Q: The target is the lipoyl-binding domain of glycine cleavage system H protein from Dinoroseobacter shibae.

Target sequence: TATIGITKHAAEQLGEVVFIELQPEGETFVKGDEIGVVESVKAASDIFAPVTGEILEANAALVETPAELNEDPEGNSWLYKIK

Starting binder: QLKRKSREEMYEELKKAGKVEVQIIVEDEEYAEYLRELFRDFEEEYGEYAPIYFDEEEDAWVFYAIKGNKARMVQLRRKEDEEKRRKKNQ

The two are predicted to dock like this:
Amino acid sequence: TATIGITKHAAEQLGEVVFIELQPEGETFVKGDEIGVVESVKAASDIFAPVTGEILEANAALVETPAELNEDPEGNSWLYKIK
Amino acid sequence: QLKRKSREEMYEELKKAGKVEVQIIVEDEEYAEYLRELFRDFEEEYGEYAPIYFDEEEDAWVFYAIKGNKARMVQLRRKEDEEKRRKKNQ
Repeated sequence: TATIGITKHAAEQLGEVVFIELQPEGETFVKGDEIGVVESVKAASDIFAPVTGEILEANAALVETPAELNEDPEGNSWLYKIK
Repeated sequence: QLKRKSREEMYEELKKAGKVEVQIIVEDEEYAEYLRELFRDFEEEYGEYAPIYFDEEEDAWVFYAIKGNKARMVQLRRKEDEEKRRKKNQ
């Protein structure tokens, strides 16, 4: 299994995150697919799949409180767990 | 004609393309090796790339690829290395 998120640098570049869109558990994806969107006060950015896989968990709590992505993007504010 | 870009150059390209740098954390070395091979396949699909390398400052394997106006950068870490890094940063 693996955990997907954005890096600290990405979160810093985005600025205050106001919206996150994630795909649901069970969806499969191919490397390069757009698997989510992060929108900040400055811009919207695509999250591209780094690998082919299946979503085991999506971080629904983060979708409800998007600004938490700015606080711990590489730890508690992960986006997906996949296989 | 392939050449390694600086990290600053890679981040600027990501910003222009509207992409974010992605982190992927894996549990074991066999899976990490599989992903490193998969990332090399990205290089062929994208047409312009920086080869995957280990970045000691990030303590991660880093991959960067471009296709036309699109760009992507990925950091790959093992779970055990991520836990050590977090303890250092606390």

A: Every structure and outcome here is a computed prediction, and no binding has been measured.

Q: Which way does predicted affinity move when the binder takes the swap G18I?

A: Sharply downward. The binder's Gly18 sits in a loop and makes a backbone hydrogen bond with target Asp46, whereas the variant has no reliable placement on the target. The loop may need a backbone shape that glycine adopts easily and branched isoleucine resists. The starting binder remains the parent, meaning the best design so far.

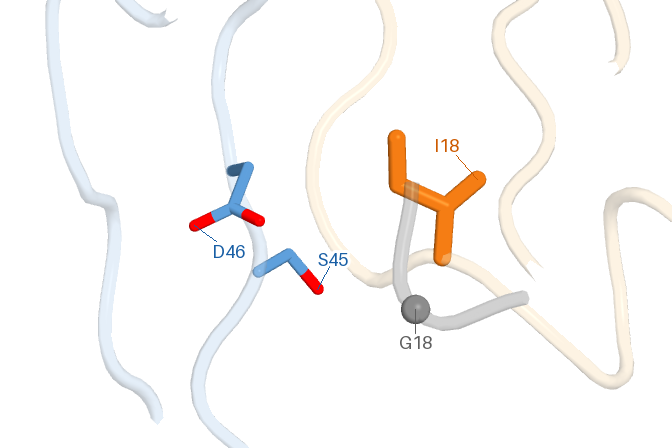
G18I laid onto the parent's pose near target Ser45 and Asp46, with the old side chain gray, the new one orange and target residues blue. Dashes in these pictures mark polar contacts in a single prediction; a bond that most other predictions lack is treated as absent in the text.

Q: Does K19F make a better binder in the prediction?

A: No, a worse one. In the same binder loop, Lys19 forms a salt bridge with target Asp46 and lies against target Phe48. With phenylalanine the binding mode becomes uncertain, perhaps because a rigid ring fits poorly here. The parent stays.

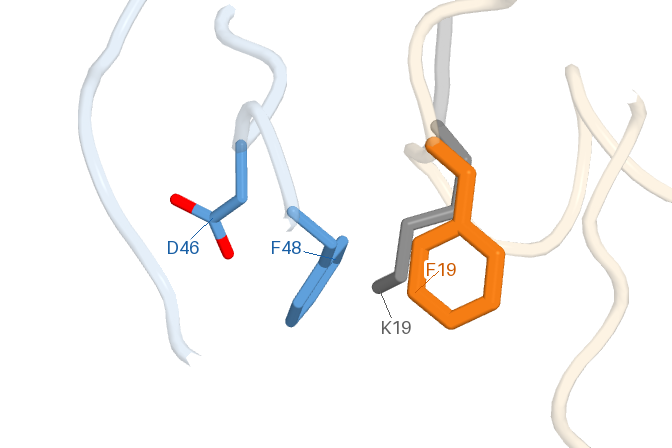
K19F beside target Asp46 and Phe48.

Q: How do Q23Y, Q75D and R86K together alter modelled recognition of the target?

A: It worsens. In the parent, Gln23 on the first strand hydrogen-bonds to the backbone of target Gly5 and Glu74, Gln75 on the fourth strand touches target Thr7, and Arg86 on the third helix pairs with target Asp72. The variant cannot be placed with confidence, and no single swap can be blamed. All three are dropped.

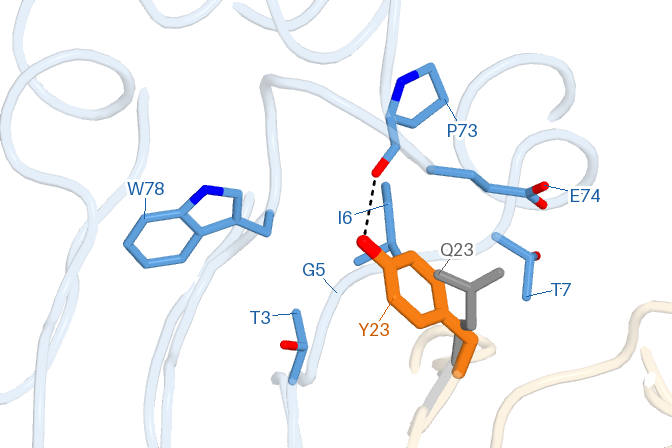
Q23Y with target Gly5, Thr7, Glu74 and Trp78.

Q: Should E27N count as a predicted gain of binding?

A: No, it loses binding and is discarded. The binder's Glu27, in a loop, only grazes target Thr1, yet replacing it with neutral asparagine leaves the pose in doubt. So faint a contact does not explain the result.

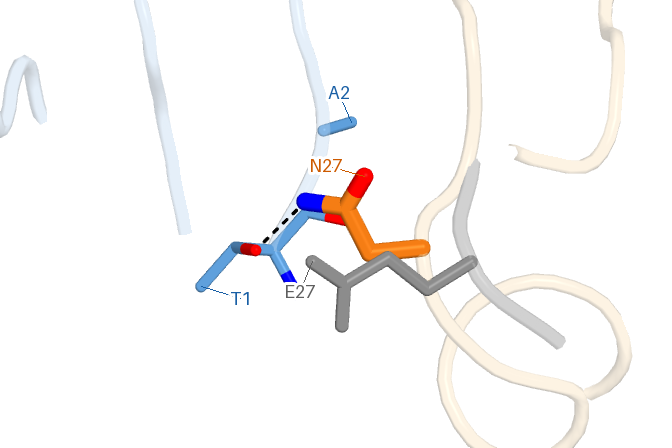
E27N near target Thr1 and Ala2.

Q: Where does G18P send the computed affinity?

A: Far down, with no trustworthy pose to replace the one in which binder Gly18 bonds to target Asp46. Proline restricts the backbone and lacks an amide hydrogen. Taken with the isoleucine result, this suggests the loop depends on glycine's flexibility or small size, and Gly18 stays.

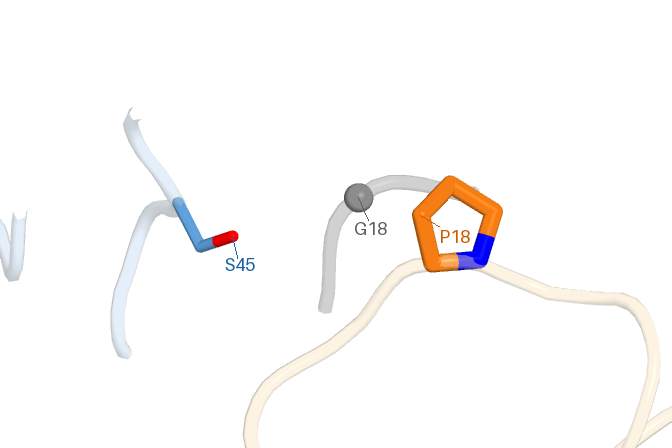
G18P next to target Ser45.

Q: Is the binder expected to be better with V22I?

A: Yes, it is. On the binder's first strand, Val22 rests against target Pro50, while Ile22 reaches target Phe48. The extra carbon probably fills this hydrophobic patch more fully, although binder Val20, Ile24 and Val74 lose their respective contacts with target Ile47, Val51 and Pro50. This variant becomes the parent.

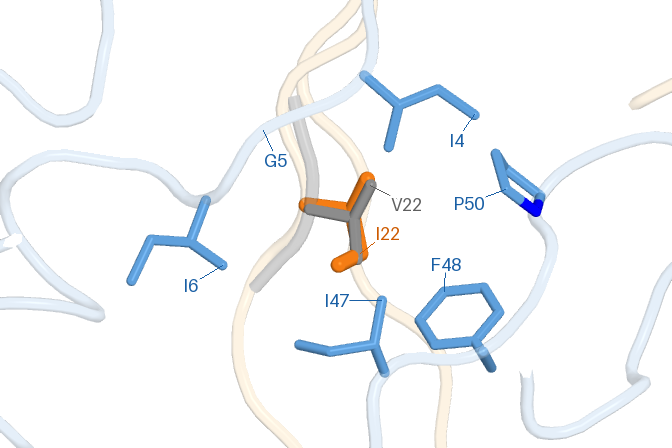
V22I among target Ile4, Ile6, Ile47, Phe48 and Pro50.

Q: What do K19A, I24L and E37R do to predicted recognition?

A: It worsens greatly. Binder Ala19 touches target Phe48 but gives up the lysine's salt bridges to target Glu34 and Asp46. On the first strand, Leu24 keeps the contact with target Pro50 and adds target Ala2, while position 37 on the second helix stays unengaged. Binder Val20 loses target Ala10 and Leu14, and binder Leu38 loses target Val51. That thinner hydrophobic contact may matter, but it cannot be traced to one swap. The parent is retained.

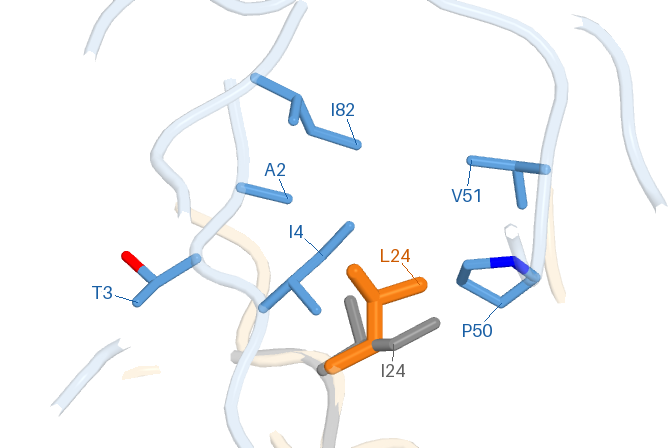
I24L with target Ala2, Ile4, Pro50 and Val51.

Q: Is K19A with E27D a gain-of-binding variant in the model?

A: No, binding is about neutral, so the parent stands. Binder Ala19 again trades two salt bridges for target Phe48, which binder Ile22 and Val74 stop touching. Binder Asp27 keeps glutamate's charge and its glancing contact with target Thr1. The salt bridges appear dispensable in this setting.

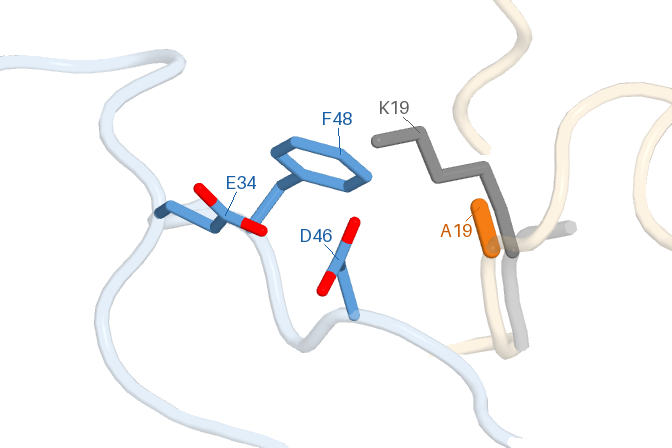
K19A near target Glu34, Asp46 and Phe48.

Q: In which direction do R36E and E37R move the expected affinity?

A: Downward. These swaps exchange neighbouring charges on the binder's second helix, and neither position holds a lasting target contact before or after. Binder Glu27 even gains a backbone hydrogen bond with target Thr1, so the contacts leave the loss unexplained. The pair is dropped.

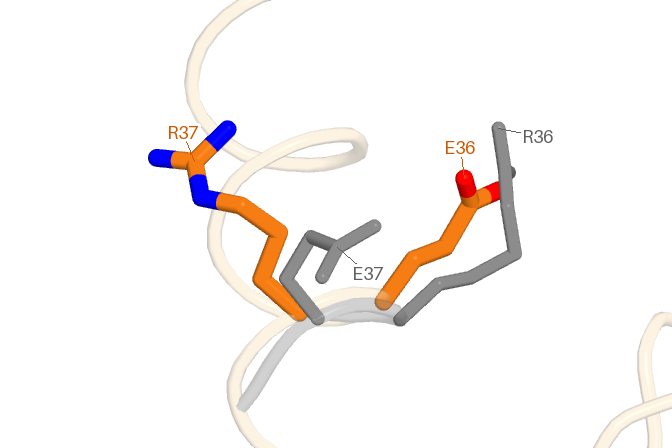
R36E and E37R, with no target residue close enough to draw.

Q: Do K19A, E27D and E37R make a better binder, as modelled?

A: No, it is much the same, and the parent is unchanged. Binder Ala19 makes its earlier trade, Asp27 now hydrogen-bonds to target Thr1, and Arg37 finds no partner. Adding E37R to the other two swaps thus seems to change little.

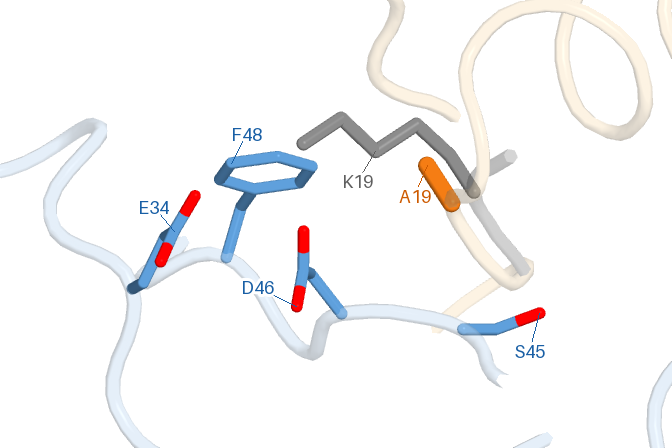
K19A with target Glu34, Ser45, Asp46 and Phe48.

Q: How is recognition predicted to change with Y11W and Q23G?

A: It becomes far worse, and both are rejected. The parent's Tyr11, on the first helix, leans on target His9, and its Gln23 engages target Gly5 and Glu74. The variant has no dependable pose. Glycine removes a side chain and tends to loosen strands, while tryptophan adds bulk, so either could be responsible.

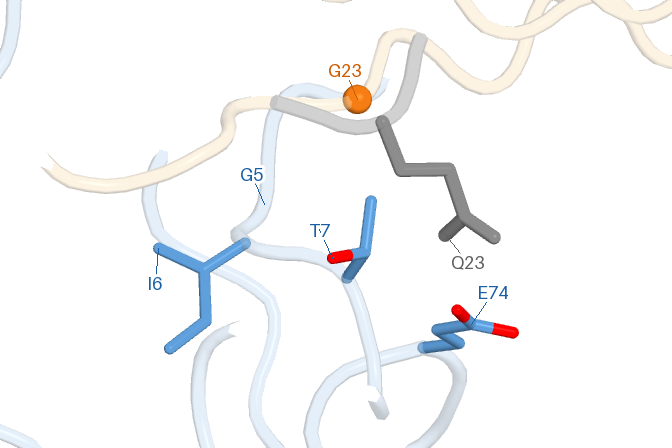
Q23G beside target Gly5, Ile6, Thr7 and Glu74.

Q: Should K19A alone be considered a computed gain of binding?

A: No, it is roughly neutral, and Lys19 is kept. The binder loses its salt bridges to target Glu34 and Asp46, and Ala19 takes over target Phe48 from binder Ile22 and Val74. Since alanine is tolerated, the earlier trouble with phenylalanine more likely comes from its bulk than from the missing charge.

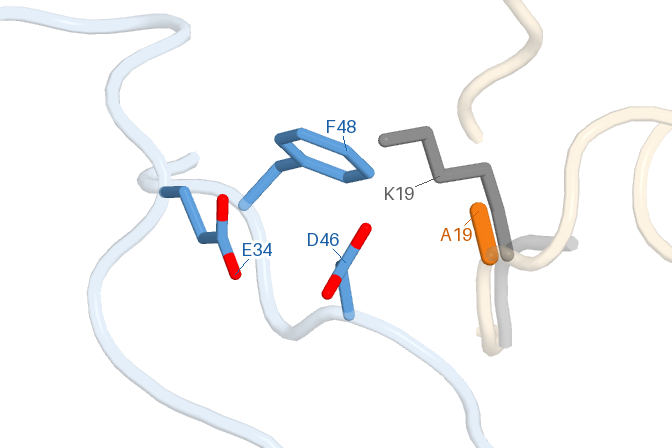
K19A alongside target Glu34, Asp46 and Phe48.

Q: Which way does predicted affinity go with I24L, E37R and P51I?

A: Upward, and all three pass into the new parent. Binder Leu24 touches target Pro50 as isoleucine does, and binder position 51, on the second strand, stays clear of the target. Binder Arg37, however, now lies against target Val51 and hydrogen-bonds to the backbone of target Thr52.

The binder's second helix seems to settle differently. Its Glu30 gains target Thr1 and its Tyr34 gains target Ala2 and Val51, while its Tyr31, Leu35 and Phe42 lose contacts. Removing the proline may allow this from within the fold, but that swap is not isolated. I24L and E37R fare very badly alongside K19A, so their context evidently matters.

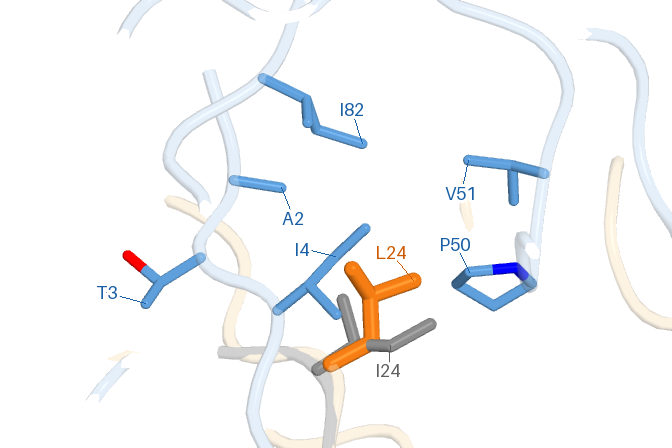
I24L amid target Ala2, Ile4, Pro50 and Val51.

Q: Does the model make this a better binder with Q23L and E27D?

A: Yes, and the variant becomes the parent. Binder Leu23 preserves the backbone hydrogen bond to target Gly5 and spreads its side-chain contact from target Glu74 to Gly5, Ile6 and Thr7. Binder Asp27 still only skims target Thr1. Elsewhere, binder Lys15 meets target Gln13, binder Ile22 reaches target Ile47, and binder Asp41 forms a salt bridge with target Lys31. Leucine covering more surface beside the paired strands is the likelier cause, though it is not tested alone.

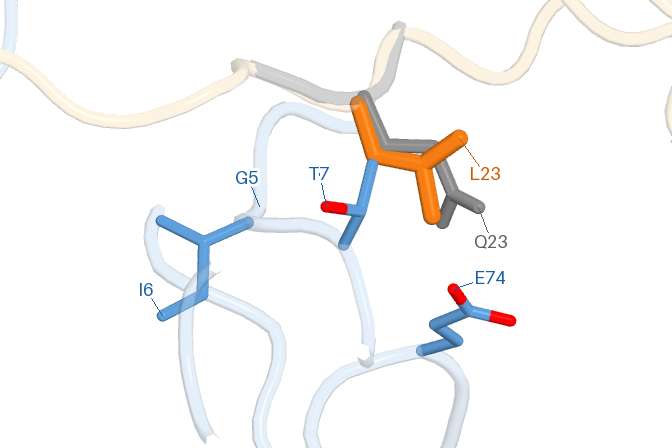
Q23L against target Gly5, Ile6, Thr7 and Glu74.

Q: How do E30K and R72I alter computed recognition?

A: It is essentially unchanged. On the binder's second helix, Lys30 loses glutamate's hydrogen bond to target Thr1, but binder Asp27 gains bonds there and may compensate. On the fourth strand, Arg72 lies against target Phe48, whereas Ile72 merely brushes target Ala49. Binder Glu44 also loses a salt bridge to target Lys31. Neither swap is adopted.

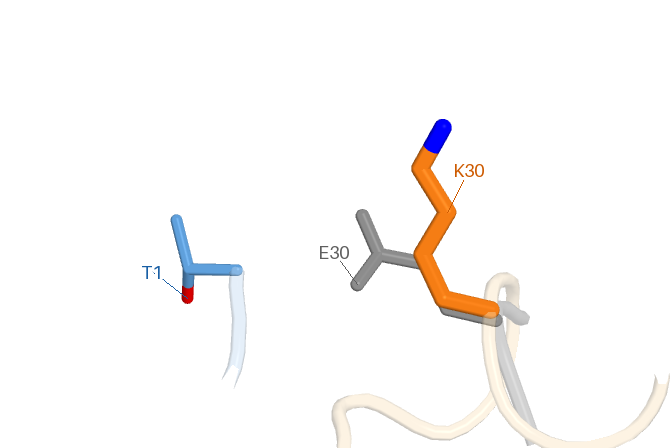
E30K near target Thr1.

Q: Are L23W, D41W and R77K together predicted to gain binding?

A: No, they lose it. Binder Trp23 extends leucine's reach to target Thr3, Ile4, Pro73 and Trp78. Trp41, on the second helix, adds target Gly32, Phe48 and Pro50 but gives up the salt bridge to target Lys31, as does binder Glu44. Lys77, on the fourth strand, keeps arginine's pairing with target Glu74.

Binder Ile22 and Leu38 also lose target Ile47 and Val51, respectively. The large rings may disturb the existing fit or cost useful charge pairing, so broader contact need not mean a better design. The parent stays.

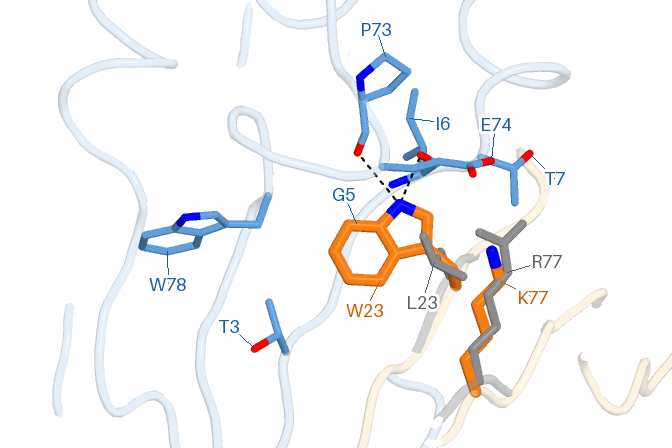
L23W and R77K with target Gly5, Pro73, Glu74 and Trp78.

Q: Which direction does modelled affinity take with Y11L, R72M and R86K?

A: Downward, so none is kept. Binder Leu11 lacks tyrosine's contact with target His9 and scarcely reaches target Gln13. Met72 has only faint contacts around target Phe48, and Lys86 fails to maintain arginine's salt bridge to target Asp72. Binder Asp41 also loses its pairing with target Lys31. Several weakened contacts may add up, with each swap's share unknown.

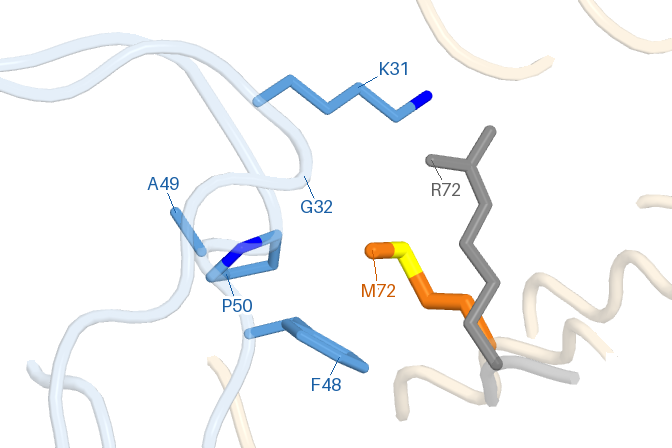
R72M near target Lys31, Phe48, Ala49 and Pro50.

Q: Do K19S and L24R give a better predicted binder?

A: No, a much worse one, with no credible pose. The parent's Lys19 pairs with target Glu34 and Asp46, and its Leu24 rests on target Pro50. Because position 19 tolerates small alanine, suspicion falls on arginine bringing a charge into a hydrophobic patch, although the swaps are not separated. Both are dropped.

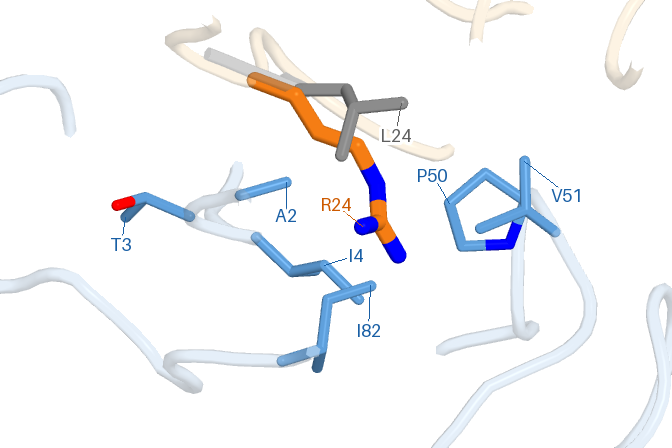
L24R laid onto the parent's pose near target Ala2, Ile4, Pro50 and Val51.

Q: Which design is best overall?

A: The one carrying V22I, Q23L, I24L, E27D, E37R and P51I. It is predicted to be far better than the start, with a confidently modelled interface.

Final binder: QLKRKSREEMYEELKKAGKVEILLIVDDEEYAEYLRRLFRDFEEEYGEYAIIYFDEEEDAWVFYAIKGNKARMVQLRRKEDEEKRRKKNQ

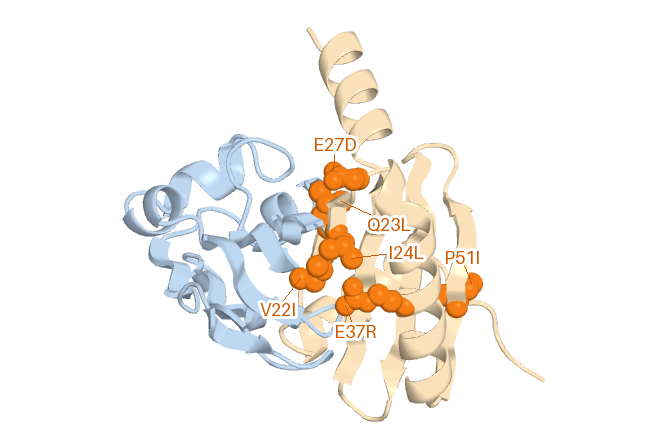
The final complex, with the target pale blue, the binder pale orange and side chains that differ from the start as orange spheres.

Q: What does this target want from a binder?

A: The predictions favor backbone pairing from binder Gly18, Glu21, Leu23 and Ile25 to target Asp46, Thr7, Gly5 and Thr3, respectively, with glycine retained at 18. Around that pairing they favor medium-sized aliphatic side chains: binder Val20 against target Ala10 and Leu14, Ile22 and Leu24 on the target patch spanning Ile47 to Pro50, and Leu23 across target Gly5 to Thr7.

The binder's second helix extends the interface, with Arg37 and Leu38 against target Val51 in designs that also carry binder Ile51. At the rim, the best design keeps Tyr11 against target His9, acids facing target Lys31, and arginines facing target Asp72 and Glu74. The charge at binder position 19 appears optional.

The predictions disfavor isoleucine or proline at binder position 18, phenylalanine at 19 and asparagine at 27. With less certainty, since these swaps come in combinations, they also disfavor glycine or large aromatics at 23 and a positive charge at 24.